The binding site on this AsnC family protein from Palleronia posed a mixed chemical problem. A helix placed small and nonpolar side chains among charged ones, and the neighbouring loops were rich in acids, so a binder had to cover hydrophobic surface while accommodating charges of both signs. Every structure and outcome described here was computed, and none was confirmed by experiment.

Target sequence: MMNCVFIHLRCRPGSTYRVADALALKELHSELYSTSGDWDLLMKVYIPEGQDVGRFINDNFLDIEDIERSLTTLTFKAF

Starting nanobody (VHH), numbered sequentially along the chain: QVQLQESGGGLVQAGGSLRLSCAASGRTDEIRAVGWFRQAPGTEREFVAAILWIDGTTYYADSVKGRFTISIDKAKNTVYLQMNSLKPEDTAVYYCAALTYDSDGRPIRYWGQGTQVTVSS

Predicted complex (target, then binder):
Amino acid sequence: MMNCVFIHLRCRPGSTYRVADALALKELHSELYSTSGDWDLLMKVYIPEGQDVGRFINDNFLDIEDIERSLTTLTFKAF
Amino acid sequence: QVQLQESGGGLVQAGGSLRLSCAASGRTDEIRAVGWFRQAPGTEREFVAAILWIDGTTYYADSVKGRFTISIDKAKNTVYLQMNSLKPEDTAVYYCAALTYDSDGRPIRYWGQGTQVTVSS
């Protein structure tokens, strides 16, 4: 069983497409979009139920240094 | 249509060094990034390092920063992983992966067959 989370990413200026390629290489997301506003990317990620979401993010995103900030939104129900 | 062949694995004592190679063939003009991953028995495949094809930007897993260096020779379509100060916990099968995108913009990853690295204490 998988939990769906959304992760907003703010990238160092000029690095958004490099970050997108690094994320794609890691096979982390089901969908990835560039976005307007205060964030540069929005990812949709499925995480196995019972897995620590914070650890998943740390293990997979911390080594992409061009990611300056992230905001994770947990979901509870899809309609 | 990208094929990858890893080489350079082997047996080495702790503290030693190895250099892995990942030779790419086929539609190599479509490659956007190449990465190294590793998998030890009973574990999930984990990210080691990546290099972006166009500008050479690199990323490293925290566990290998300062010890491993990824580099690219575009003329030979080959990516290298220099592994220094090797530890027994670096023992794994090492895989390279190449990123492309299909015509719809969806990512496609091509994998090599792997090369064994064994670090003895």

Initially, the binder's CDR2 met target R18 through L52, D55 and T57, while its Y59 lay against target A22, I64 and D66. Binder R32 and Y101 engaged target D21, framework F37 covered target L25, and R109 in CDR3 paired with target E27. Each candidate was compared with the parent sequence, the best design up to that point.

For L to I at position 52 with D to E at position 55, the model expected binding to rise. I52 packed against target R18 as leucine had, while E55 kept the salt bridge to R18 and added packing. The longer acid may have fitted the arginine better, although neither substitution was tested alone. Both were carried forward.

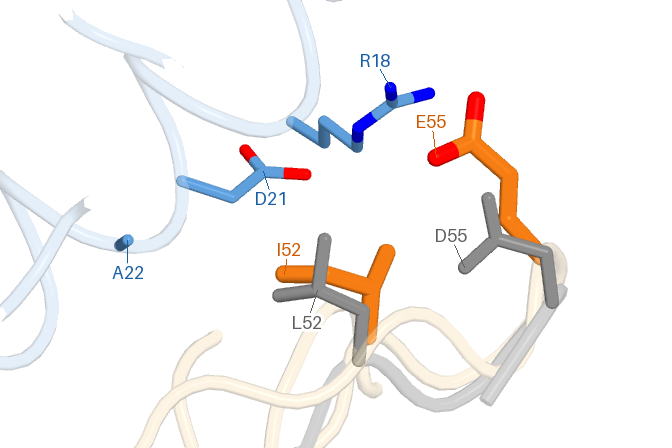
L to I at position 52 and D to E at position 55 near target R18, D21 and A22, with old side chains gray, new ones orange and target residues blue. Here and below, any dashes link polar atoms that lie close in one sampled model; the text follows the consensus of the predictions, so the two can differ.

With I to D at position 52, T to Y at position 57 and Y to I at position 59, the candidate was predicted to bind far more loosely. Y57 still met target R18, but D52 made no stable contact. I59 only grazed target A22 and I64 and lacked the tyrosine's hydrogen bond to D66, so two CDR2 contact points had weakened together.

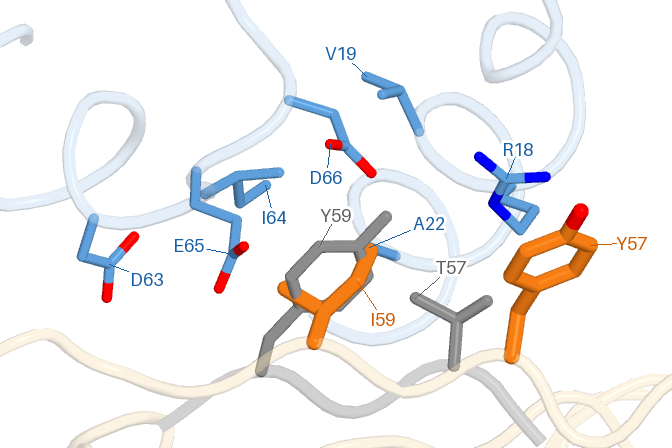
Y to I at position 59 and T to Y at position 57 near target R18, A22, I64 and D66.

There was reason to expect that P to S at position 107 with R to K at position 109 left binding about the same. S107 gave up most of proline's contact with target A24. K109 preserved the salt bridge to target E27 and moved the backbone hydrogen bond from target A24 to L25. The parent sequence was retained.

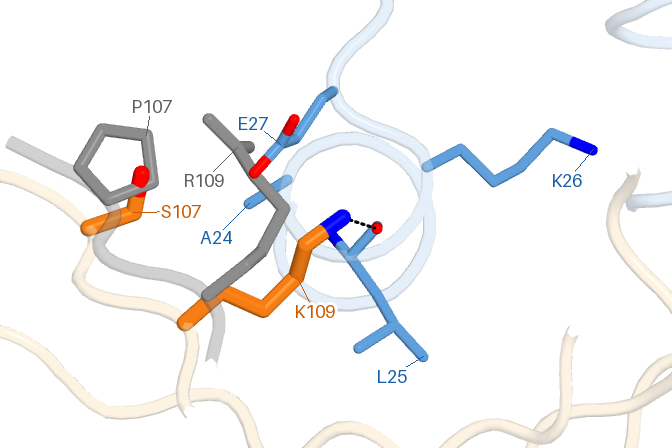
R to K at position 109 and P to S at position 107 beside target A24, L25 and E27.

Checked in silico, A to M at position 33 with Y to D at position 59 looked like a large downgrade. No reliable pose emerged. Methionine may have crowded a CDR1 position close to target D21 and L25, and aspartate would have replaced a packed ring with a negative charge facing an acidic loop.

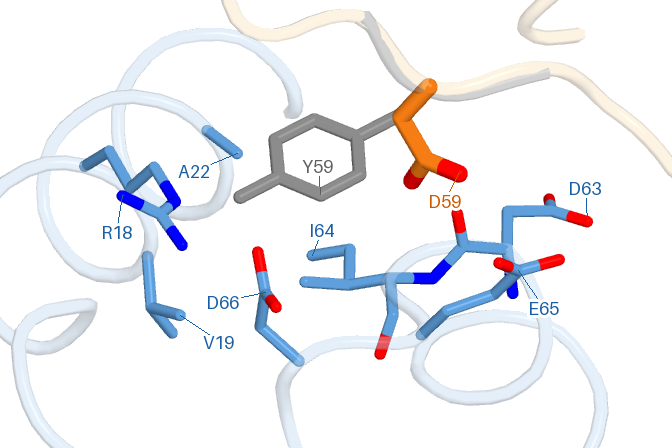
Y to D at position 59, overlaid on the parent pose near target A22, I64 and D66.

The model expected binding to fall sharply for I to H at position 52 with Y to D at position 59. H52 kept contact with target R18 and gained a hydrogen bond to D21. D59, however, lost the packing on target I64 and D66 and the hydrogen bond to D66, a loss that plausibly outweighed the gain.

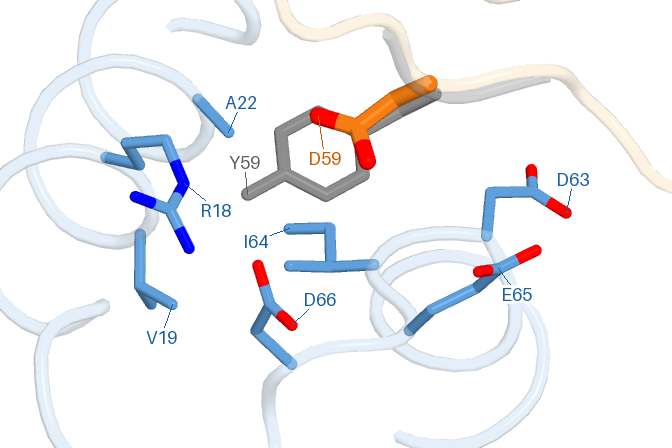
Y to D at position 59 near target A22, D63, E65 and D66.

The candidate carrying E to S at position 30 and R to K at position 109 was predicted to bind more tightly. Position 30, in CDR1, made no lasting contact before or after. K109 again bonded to the target's L25 backbone and E27, and binder A33 and L99 now packed on L25, while P107 eased off target A24. Closer coverage of the leucine, or one less acid near an acidic site, may have helped. This became the parent sequence.

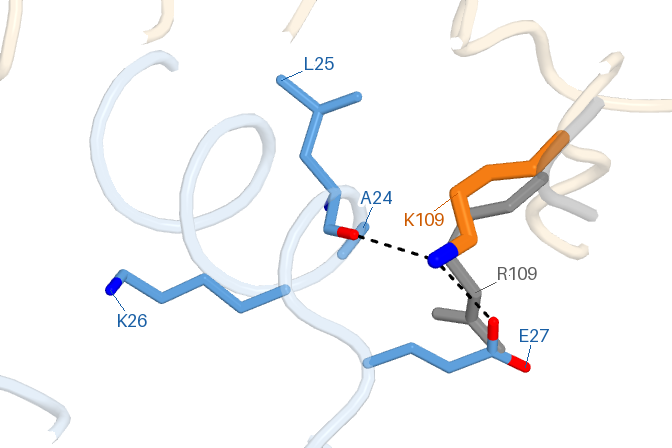
R to K at position 109 beside target A24, L25 and E27.

Much weaker binding was expected from I to N at position 52, I to S at position 54 and E to Y at position 55. N52 and Y55 both packed on target R18, and position 54 stayed clear of the target. The salt bridge to R18 disappeared, as did binder Y59's packing on target D66, suggesting that neutral contacts were a poor replacement for the charge pair.

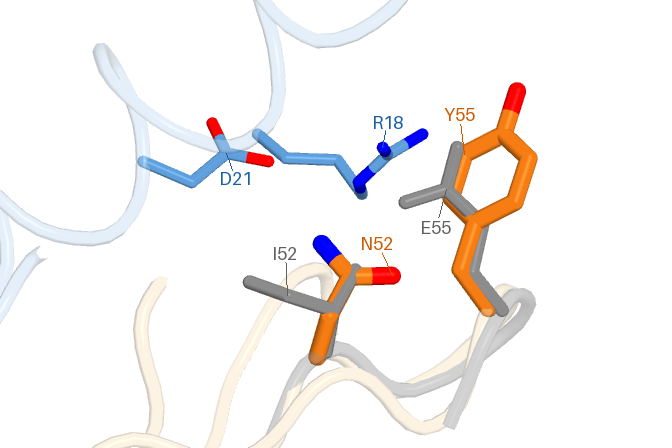
I to N at position 52 and E to Y at position 55 near target R18 and D21.

In silico, E to Y at position 55 with K to R at position 109 appeared to be a downgrade. R109 reproduced the lysine's contacts, whereas Y55 hardly reached target R18 and could form no salt bridge, making it the likelier cause. Binder A33 also lost its packing on target L25.

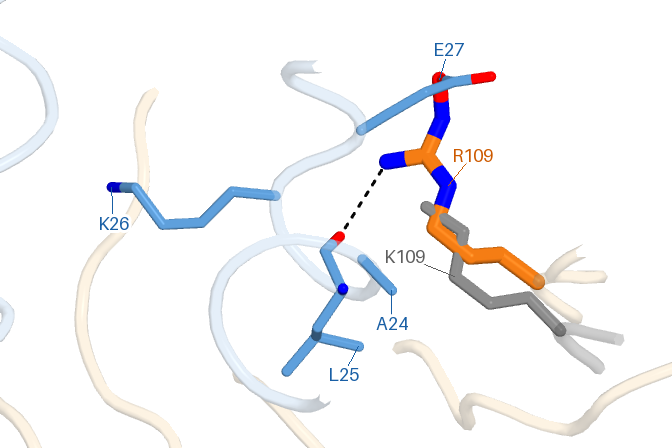
K to R at position 109 beside target L25 and E27.

For V to I at position 34 with L to N at position 99, the model expected binding to fall. Position 34, in CDR1, remained at the fringe of target L25. In CDR3, N99 kept contact with target A24 and L25 but lost D21, and its amide was probably less suited than leucine to that nonpolar patch.

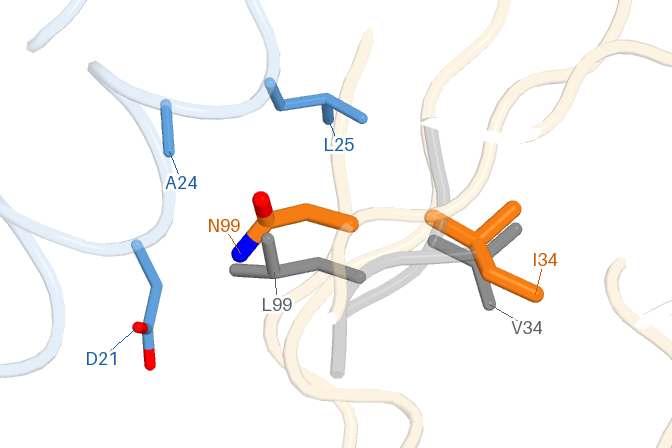
L to N at position 99 and V to I at position 34 near target D21, A24 and L25.

With V to I at position 34, Y to F at position 59 and P to W at position 107, predicted binding was far looser. I34 and W107 only skimmed the target. F59 still packed on target A22 and I64 but, lacking a hydroxyl, lost D66. This suggested a role for the hydrogen bond, although the other substitutions could have contributed.

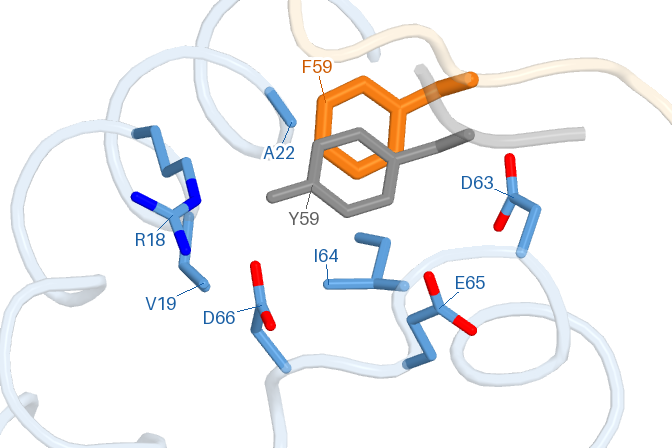
Y to F at position 59 near target A22, I64 and D66.

There was reason to expect much weaker binding from V to I at position 34 with A to V at position 97. Both positions brushed target L25 before and after, and binder Y59 lost its packing on target D66. These contacts explained little of so large a decline, though the extra bulk may have disturbed the binder's own packing.

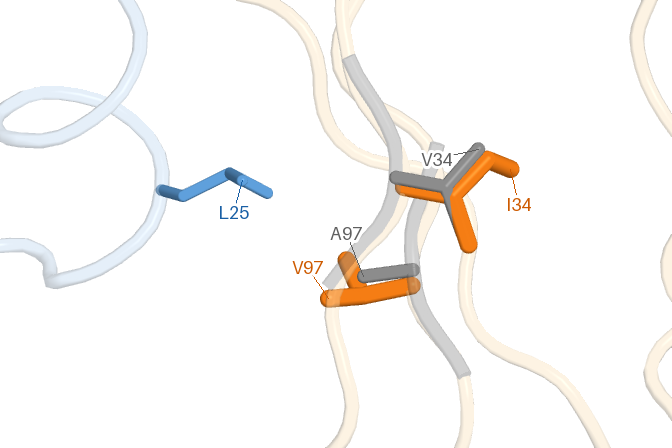
A to V at position 97 and V to I at position 34 near target L25.

Checked computationally, E to D at position 55 with K to R at position 109 looked like a step down. Both reversions preserved their salt bridges, but D55 no longer packed on target R18. R109 returned its hydrogen bond to the target's A24 backbone, and binder A33 drew away from target L25. Side-chain shape seemed to matter even when charge was conserved.

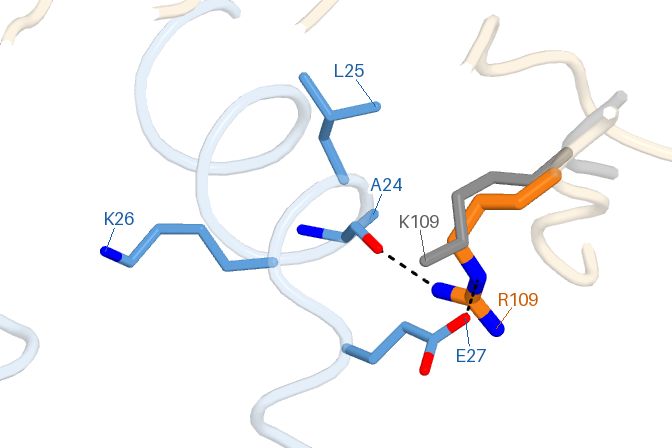
K to R at position 109 beside target A24, L25 and E27.

The model expected binding to rise for V to S at position 34, I to R at position 54 and I to K at position 108. S34 remained marginal to target L25, neither R54 nor K108 made a stable contact, and binder A33 and L99 lost their packing on L25. The contacts therefore did not explain the gain, although added positive charge may have suited the acidic site. All three substitutions entered the parent sequence.

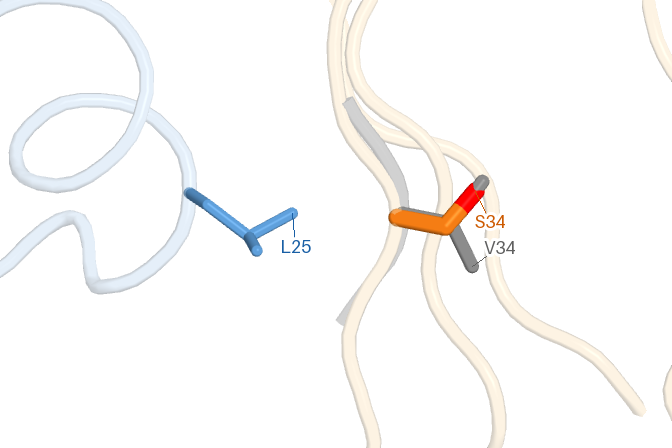
V to S at position 34 near target L25.

The candidate with G to W at position 35, A to V at position 97 and Y to T at position 101 was predicted to bind far more loosely. It yielded no trustworthy pose. Two small residues bordering target L25 had grown, possibly obstructing it, and the tyrosine that had hydrogen-bonded to target D21 was gone.

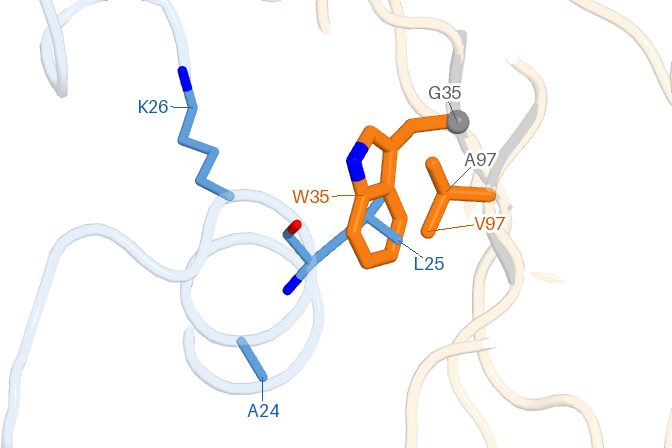
G to W at position 35 and A to V at position 97, overlaid on the parent pose near target A24, L25 and K26.

Much weaker binding was expected from S to G at position 34 with I to Y at position 52. The complex could not be modelled with confidence. Tyrosine may have been too large for isoleucine's place against target R18, or glycine may have loosened the binder near target L25.

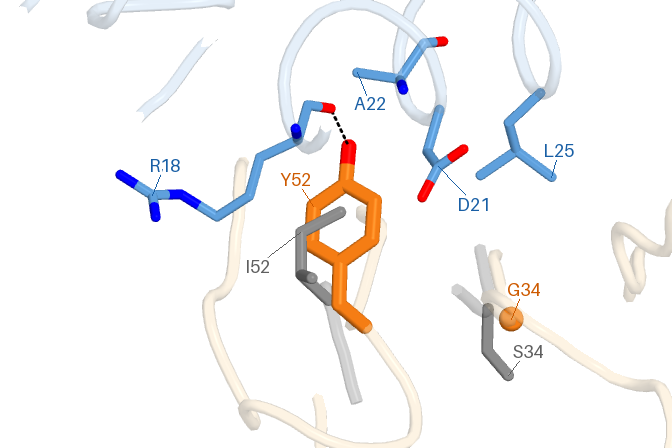
I to Y at position 52 and S to G at position 34 near target R18, D21 and L25.

In silico, I to Q at position 52 with K to N at position 109 was a large downgrade. Q52 gained a hydrogen bond to target D21, and N109 formed hydrogen bonds to target A24, L25 and E27. However, N109 lost the packing on L25 and the salt bridge to E27, which binder R45 took over. Binder R32 and Y59 also lost packing on target D21 and D66, respectively, suggesting that the new polar contacts came at the cost of fit.

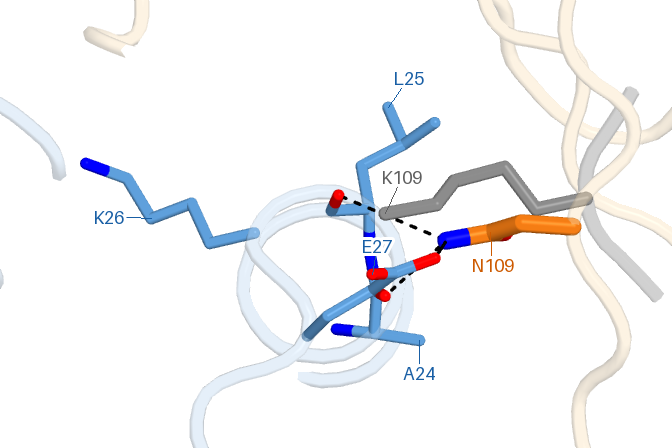
K to N at position 109 beside target A24, L25 and E27.

The best design carried S30, S34, I52, R54, E55, K108 and K109. It had a confidently modelled interface and was predicted to bind far better than the starting nanobody.

Final sequence: QVQLQESGGGLVQAGGSLRLSCAASGRTDSIRASGWFRQAPGTEREFVAAIIWREGTTYYADSVKGRFTISIDKAKNTVYLQMNSLKPEDTAVYYCAALTYDSDGRPKKYWGQGTQVTVSS

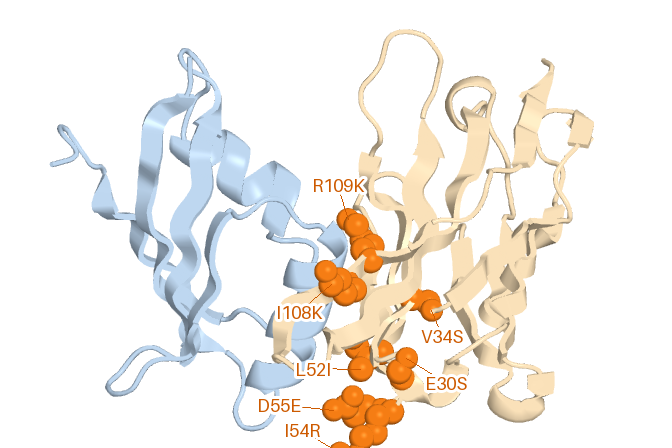
The final complex, with the target pale blue, the binder pale orange and side chains that differ from the start as orange spheres.

Although substitutions were never tested singly, the predictions favored a consistent arrangement. Target R18 was best met by binder I52, T57 and E55, though the E55 salt bridge was absent from the final model. Binder Y59 supplied a ring for target A22 and I64 and a hydroxyl for D66, while K109 combined packing on target L25 with a charge for E27. The binder's R32 and Y101 held target D21, its L99 covered A24, and its framework F37, F47 and K65 met L25, K26, D63 and E65. Away from direct contacts, less negative and more positive charge accompanied predicted gains. The predictions disfavored replacing Y59, removing the charge at 55 or 109, placing polar or aromatic residues at 52, making 99 polar, and adding bulk at 33, 34, 35 or 97 around target L25.